User: I want to understand what makes a small helical protein bind this target better. Here are the two chains I'm starting from.
Target, the CRISPR system Cms protein Csm2 from Bacteria: MKDLKGPRPEKEKKVEGGVQQVDEDKLRRILGGDAKELNSYANELAKSYLNARKESEKLTTSQIRNVLDELQRMREFDEAALHLIRPKLAYAAGRHGGRVKDFQKLLDTTIKITNRENFKNFKNFVEAIVAYHRYYGGK
Binder, a 66-residue minibinder: QEEEEEEEEEEYYRRLRRLILEMIEEMDDPEDAKAILTQLWEEYPDDPEVRKIVMEAMRELRAKVQ

Folding the sequences together gives this model.
């Protein structure tokens, strides 16, 4: 019950242009059904997406809700729609900058390992990010 | 069975094409649509059907700017 103070990632290796690094090992476990890591990582990510000096750089509710709405409209795994989200995310990141770039990298990395069998866990993961984002006062 | 897989593959590209064309119709700024299409091209370099769709969409976009 105490692994919350386990090894700290080396600040997520945020080395290039300010874009947050993504923990792919956690993503694989989350998509594999690890609910504990799903909630822990989603909590951490939501806080980071609200941590910016300018309000305009913070991830907004509308930006994250747009993605969740597309995912929730997929009652079943829809490969074409999911993979079109990748370039749409890149477009949004280029236009808005800020924490949208970090969110884009997270989702792009996650989509690349999403399949029919683990898609439900991907949706749950994004739902958790939305929930924590609202909890921390995201607008 | 191969019959079901062929239908799923055909439906995948049909749906992808439709989604892309709807996006182009809805976007006001052709440079934004161009950016999304460019990213799609880069993300699927080994898929010739995606490449055909992107080229078709770029033509539609160019004609719309006329």
């Amino acid at each position: 019950m105490k692994d919350l103070k386990g090894p700290r990632p080396e600040k997520e290796k945020k080395v290039e242009g300010g874009v947050q690094q993504v923990d792919e090992d956690k993503l694989r476990r989350i998509l594999g059904g690890d609910a504990k890591e799903l909630n822990s990582y989603a909590n951490e990510l939501a806080k980071s997406y609200l941590n910016a000096r300018k309000e305009s750089e913070k991830l907004t509710t509308s930006q994250i809700r747009n993605v969740l709405d597309e995912l929730q409209r997929m009652r079943e795994f829809d490969e074409a729609a999911l993979h079109l989200i990748r370039p749409k995310l890149a477009y949004a990141a280029g236009r808005h900058g800020g924490r949208v770039k970090d969110f884009q990298k997270l989702l792009d990395t996650t989509i690349k390992i999403t399949n029919r069998e683990n898609f439900k866990n991907f949706k749950n993961f994004v739902e958790a990010i939305v929930a924590y984002h609202r909890y921390y006062g995201g607008k | 069975q191969e019959e079901e897989e062929e239908e799923e593959e055909e439906e995948y590209y049909r749906r992808l094409r439709r989604l892309i064309l709807e996006m182009i119709e809805e976007m006001d700024d052709p440079e934004d649509a161009k950016a999304i299409l460019t990213q799609l091209w880069e993300e699927y370099p080994d898929d010739p059907e995606v490449r055909k769709i992107v080229m078709e969409a770029m033509r539609e976009l160019r004609a719309k700017v006329q």
How does the binder sit?

Reply: Its first two helices lie against a mostly helical stretch of the target. On helix 1, the binder's Tyr12, Leu16 and Leu19 pack around the target's Glu79, Ala80 and Ala81, Arg15 forms a salt bridge with Asp78, Ile20 meets Leu84, and Met23 meets Lys88. On helix 2, Asp32 hydrogen-bonds to Tyr91 and pairs with Arg95, while Ile36, Gln39, Leu40 and Glu43 gather around Pro87. Tyr44, in the loop that follows, hydrogen-bonds to His83. All of this comes from calculation: neither the structures nor the binding effects have been measured in a laboratory. This design is the first reference, and a mutant takes its place only if it is predicted to bind better.

User: After D32Y, how well does this binder bind?

Reply: Probably much less well than before. Asp32, on helix 2, gives the reference a hydrogen bond to the target's Tyr91 and a salt bridge with its Arg95. The mutant has no reliable predicted pose, so Tyr32's own contacts can't be read. A likely reason is that tyrosine has no negative charge to offer Arg95. The reference stays as it is.

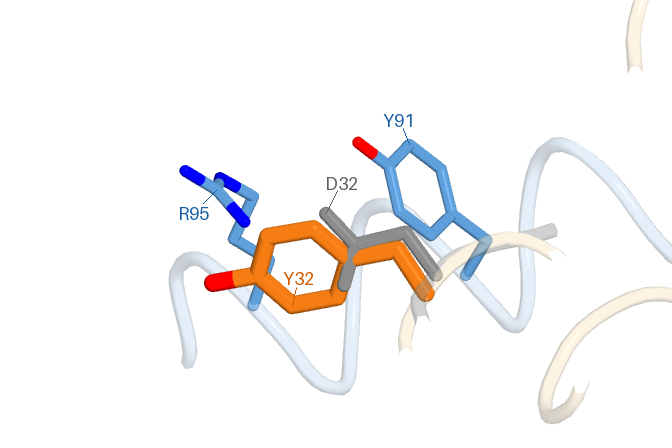
D32Y on the binder, old side chain gray and new one orange, with the target's Tyr91 and Arg95 in blue. These views use one predicted model apiece and draw its polar contacts as dashes; the description keeps to bonds found in a majority of the models.

User: I was wondering whether you might tell me if the R15K change makes this binder a weaker binder of the target.

Reply: Yes, a weaker binder, by prediction, though the drop is not among the largest sizes. Arg15, on helix 1, packs on the target's Asp78 and Ala80 and forms a salt bridge with Asp78. Lysine keeps the positive charge, so charge alone doesn't seem to be enough here. The mutant's pose is too uncertain to show what changes, and the reference is kept.

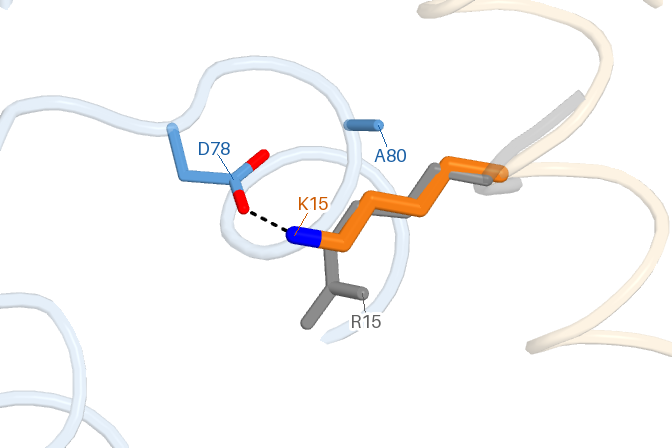
R15K on the binder, with the target's Asp78 and Ala80.

User: Does Y12F/I36V/L40W sacrifice binding strength?

Reply: Yes, a great deal of strength is predicted to be sacrificed. In the reference, Tyr12 on helix 1 packs on the target's Glu79 and Ala80. On helix 2, Ile36 packs on Pro87 and Tyr91, and Leu40 on Pro87. The model finds no dependable pose for the mutant, and with three replacements made together, none can be singled out. All three are dropped.

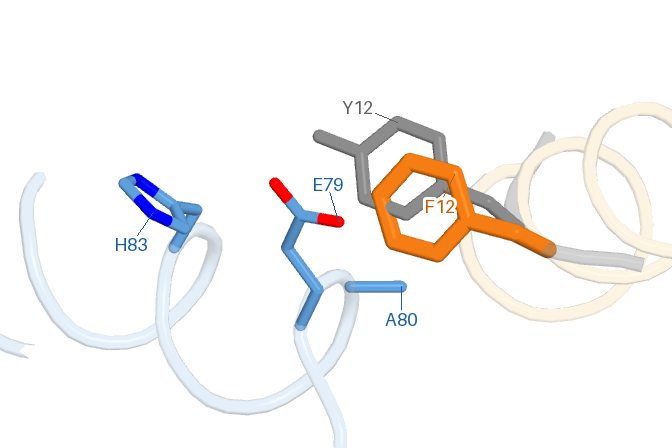
Y12F on the binder, with the target's Glu79, Ala80 and His83.

User: Is the Y12F/L19M/L40Q variant a poorer binder of the target than the running best?

Reply: Yes, a much poorer binder, as modelled. Phe12 returns, this time with replacements at Leu19, which packs on the target's Ala80 and Ala81 from helix 1, and at Leu40, which packs on Pro87 from helix 2. Gln40 puts a polar group where a greasy one sat, which may contribute. The blame can't be divided, though, and the new contacts are unresolved. The reference is unchanged.

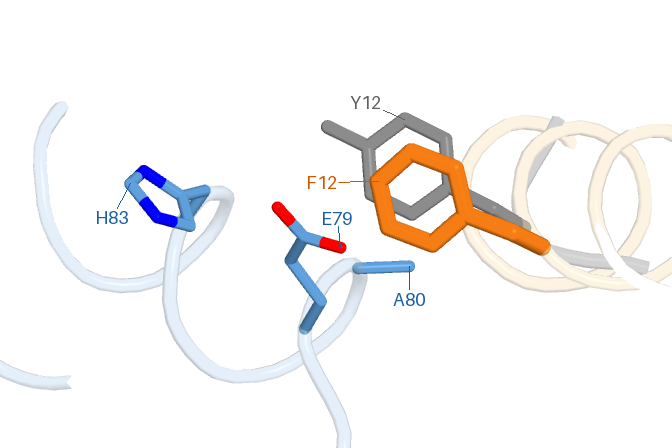
Y12F on the binder, with the target's Glu79, Ala80 and His83.

User: What's the effect of D32N/L40P/E43T on binding to the target?

Reply: Negative, and strongly so, in the prediction. All three positions are on helix 2. Asn32 loses the charge that Asp32 offers the target's Arg95. Pro40 replaces a leucine that packs on Pro87, and proline tends to disrupt helices. Thr43 replaces a glutamate that packs on Arg86 and Pro87 but lies near the like-charged Asp108. Any of these could matter, and no trustworthy pose separates them. None is carried forward.

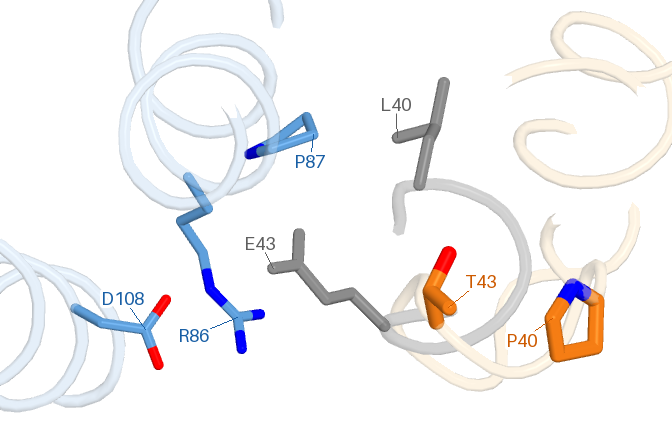
L40P and E43T on the binder, with the target's Arg86, Pro87 and Asp108.

User: After L19A, how well does this binder bind?

Reply: Probably much less well than before. This single replacement is easier to interpret. Leu19 sits on helix 1 and packs on the target's Ala80 and Ala81, two small residues. Alanine is still nonpolar but much shorter, so the loss probably comes from missing bulk. The mutant's contacts remain unresolved, and Leu19 stays.

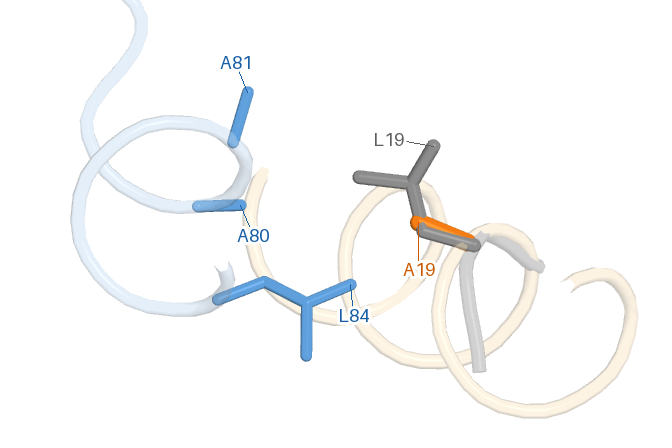
L19A on the binder, with the target's Ala80, Ala81 and Leu84.

User: I was wondering whether you might tell me if the E43P change makes this binder a weaker binder of the target.

Reply: Yes, a far weaker binder, according to the prediction. Glu43 is near the end of helix 2, packing on the target's Arg86 and Pro87, with Asp108 close enough for the like charges to be unfavorable. Proline removes that charge, but it also fits poorly within a helix, which is the likelier source of the loss. No firm pose is available to check this. Glu43 stays in the reference.

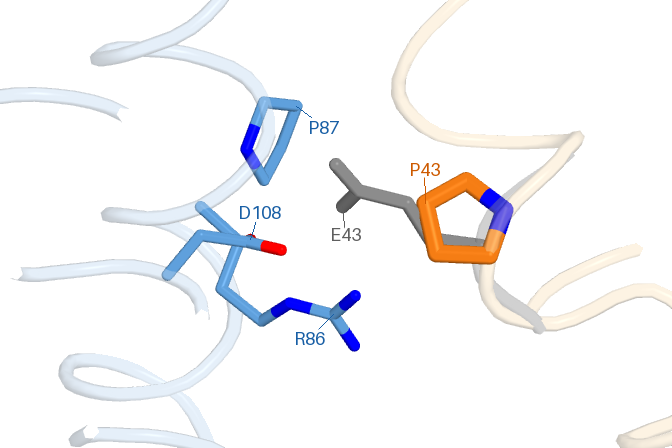
E43P on the binder, with the target's Arg86, Pro87 and Asp108.

User: Does I20A sacrifice binding strength?

Reply: Yes, strength is sacrificed, and the predicted loss is large. Ile20, on helix 1, packs on the target's Leu84, one greasy side chain against another. Alanine probably leaves too little surface to cover that leucine, although the mutant's pose is too unsure to confirm it. Ile20 is retained.

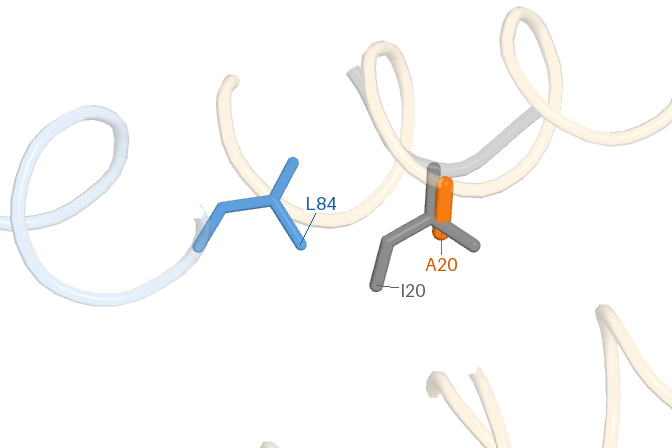
I20A on the binder, with the target's Leu84.

User: Is the Q39I variant a poorer binder of the target than the running best?

Reply: No, it is predicted to be a much better binder. Gln39, on helix 2, packs on the target's Pro87 and Ala90. Ile39 keeps both contacts and adds Tyr91. The surroundings are largely nonpolar, so a greasy side chain probably suits them better than glutamine's polar one. This mutant becomes the new reference, carrying Ile39.

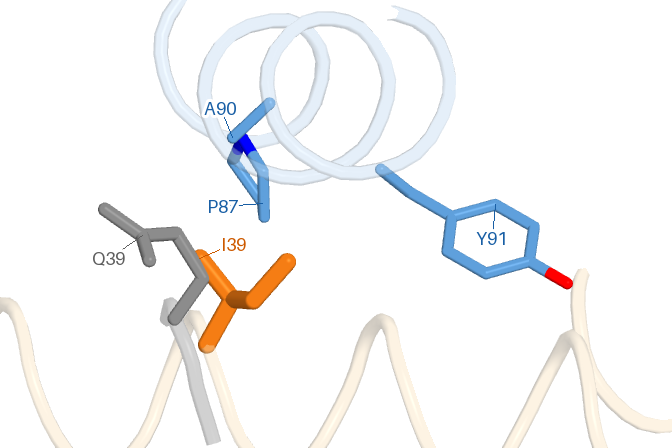
Q39I on the binder, with the target's Pro87, Ala90 and Tyr91.

User: What's the effect of R15Q/L19Q/E43D on binding to the target?

Reply: Negative, with a large predicted loss. On helix 1, Gln15 loses the salt bridge with the target's Asp78 and keeps only a marginal contact with Ala80, while Gln19 keeps Ala81 but loses Ala80. On helix 2, Glu43 pairs with Arg86 in the current reference, and the shorter Asp43 makes no lasting contact. Tyr44's hydrogen bond to His83 disappears too. The losses arrive together, so their shares are unknown. The reference keeps its original residues at all three positions.

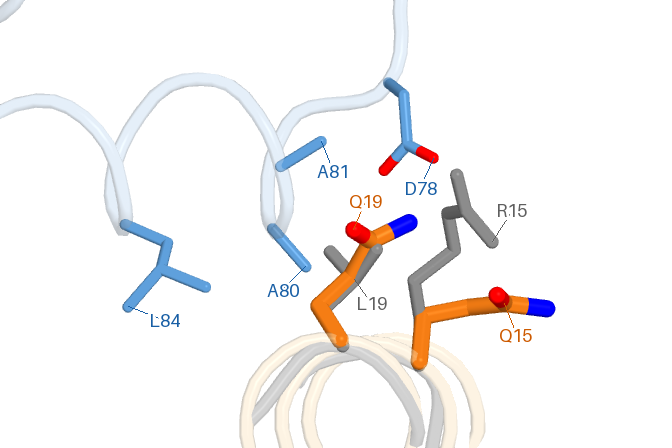
R15Q and L19Q on the binder, with the target's Asp78, Ala80, Ala81 and Leu84.

User: After I39V, how well does this binder bind?

Reply: Probably less well than before. Val39 still packs on the target's Pro87 and Ala90 but no longer reaches Tyr91. Valine is as greasy as isoleucine but one carbon smaller, so size seems to count here as well as polarity. Ile39 stays.

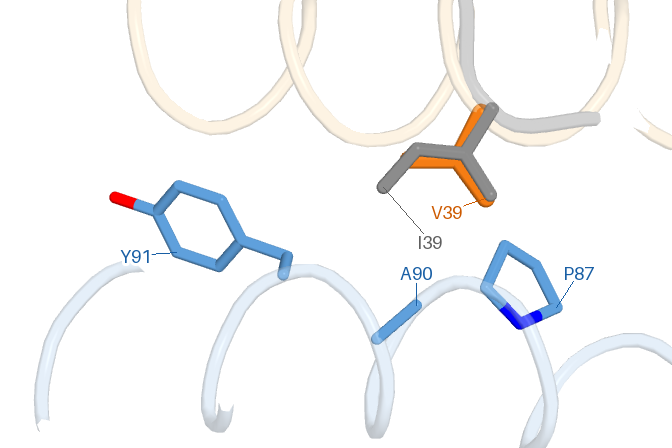
I39V on the binder, with the target's Pro87, Ala90 and Tyr91.

User: I was wondering whether you might tell me if the I39T change makes this binder a weaker binder of the target.

Reply: Yes, a weaker binder is expected. Thr39 keeps only Pro87, losing both Ala90 and Tyr91. Threonine is smaller than isoleucine and carries a polar hydroxyl, and either difference could explain the drop. Ile39 remains in the reference.

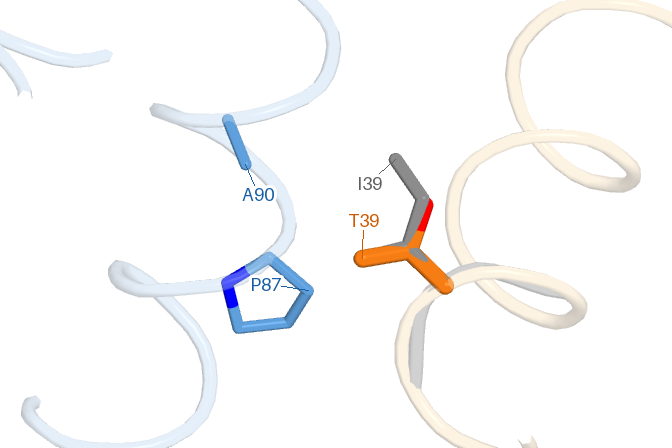
I39T on the binder, with the target's Pro87 and Ala90.

User: Does L16F sacrifice binding strength?

Reply: No, strength is preserved, as far as the prediction can tell. Leu16, on helix 1, packs on the target's Ala80. The larger Phe16 keeps that contact and adds Leu84, yet the extra contact brings no clear predicted gain. Without one, the reference keeps Leu16.

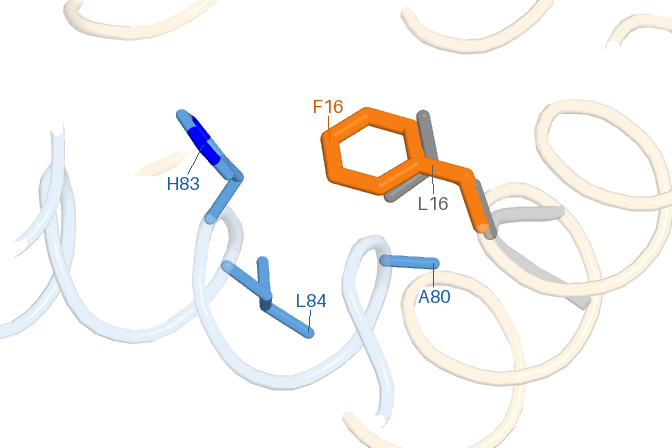
L16F on the binder, with the target's Ala80, His83 and Leu84.

User: Is the L16F/E43M/Y44H variant a poorer binder of the target than the running best?

Reply: No, it is a better binder, by prediction. Phe16 now packs on the target's Ala80, His83 and Leu84. Met43 gives up Glu43's salt bridge with Arg86 but packs on Arg86 and Pro87. His44, in the loop, loses Tyr44's hydrogen bonds to His83 and Arg86, leaving a faint contact with Arg86. Phe16 alone made little difference, so the gain probably depends on Met43, His44 or the combination. All three replacements join Ile39 in the new reference.

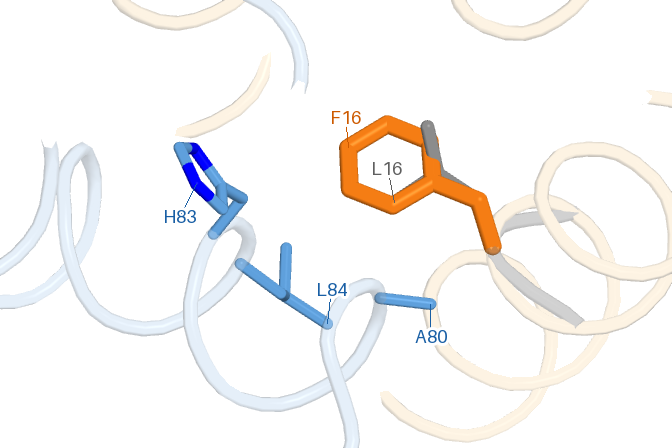
L16F on the binder, with the target's Ala80, His83 and Leu84.

User: What's the effect of A33V/A35G/L40A on binding to the target?

Reply: Neutral, in the prediction. All three are on helix 2. Position 33 has no lasting target contact before or after. Gly35 nearly loses Ala35's packing on Tyr91, and Ala40 still packs on Pro87 despite its smaller size. Elsewhere, Ile36 gains Lys88 while Phe16 loses His83. Small gains and losses may cancel, but the contacts don't settle it. The reference stands.

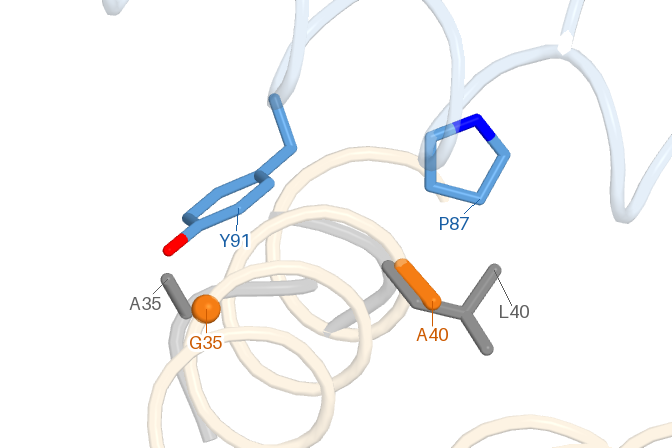
A35G and L40A on the binder, with the target's Pro87 and Tyr91.

User: After Y12M/I24V/H44Y, how well does this binder bind?

Reply: Probably about as well as before. On helix 1, Met12 packs on the target's Glu79 and Ala80 just as Tyr12 does, and position 24 has no steady target contact with either residue. In the loop, Tyr44 regains hydrogen bonds to His83 and Arg86, yet the mutant as a whole gains no clear predicted strength. None of the three is adopted.

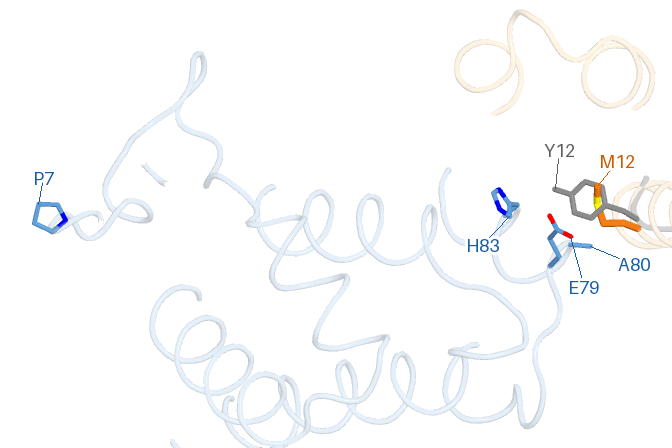
Y12M on the binder, with the target's Glu79, Ala80 and His83.

User: Which design is best, then, and what does it carry?

Reply: The best is the reference with Phe16, Ile39, Met43 and His44, which is predicted to bind far better than the starting design.
Best design: QEEEEEEEEEEYYRRFRRLILEMIEEMDDPEDAKAILTILWEMHPDDPEVRKIVMEAMRELRAKVQ

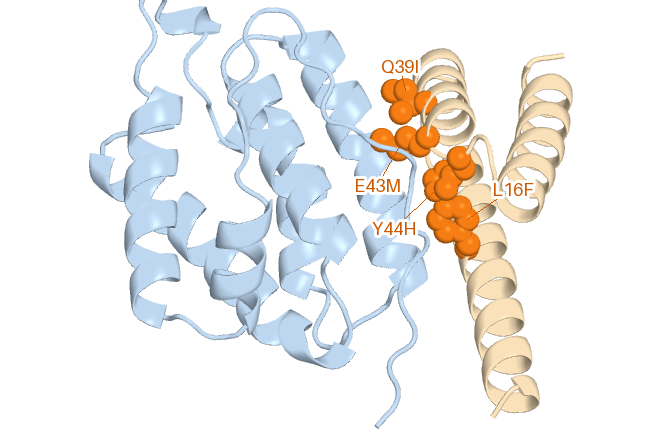
The whole complex, target in pale blue and binder in pale orange, with the side chains that differ from the start as orange spheres.

User: So what does this target want from a binder?

Reply: The predictions favor a greasy face across two helices, with charge placed at a few points. On helix 1, keep bulky nonpolar side chains at 19 and 20, to cover Ala80, Ala81 and Leu84; cutting either to alanine is predicted to be very costly. Position 16 accepts leucine or phenylalanine. Keep Arg15 for Asp78, since even lysine is predicted to do worse.

On helix 2, position 39 gives the clearest lesson: isoleucine is favored over glutamine, valine and threonine against Pro87, Ala90 and Tyr91. Asp32 suits Tyr91 and the nearby Arg95, and tyrosine there is predicted to be a poor swap. At 43, avoid proline. Methionine looks promising, but it was only tried alongside other replacements.

Other positions are less certain. Changes at 12 and 40 appear in both losing and neutral combinations, so neither residue's own worth is isolated. At 44, the hydrogen bonds tyrosine offers don't appear to be essential.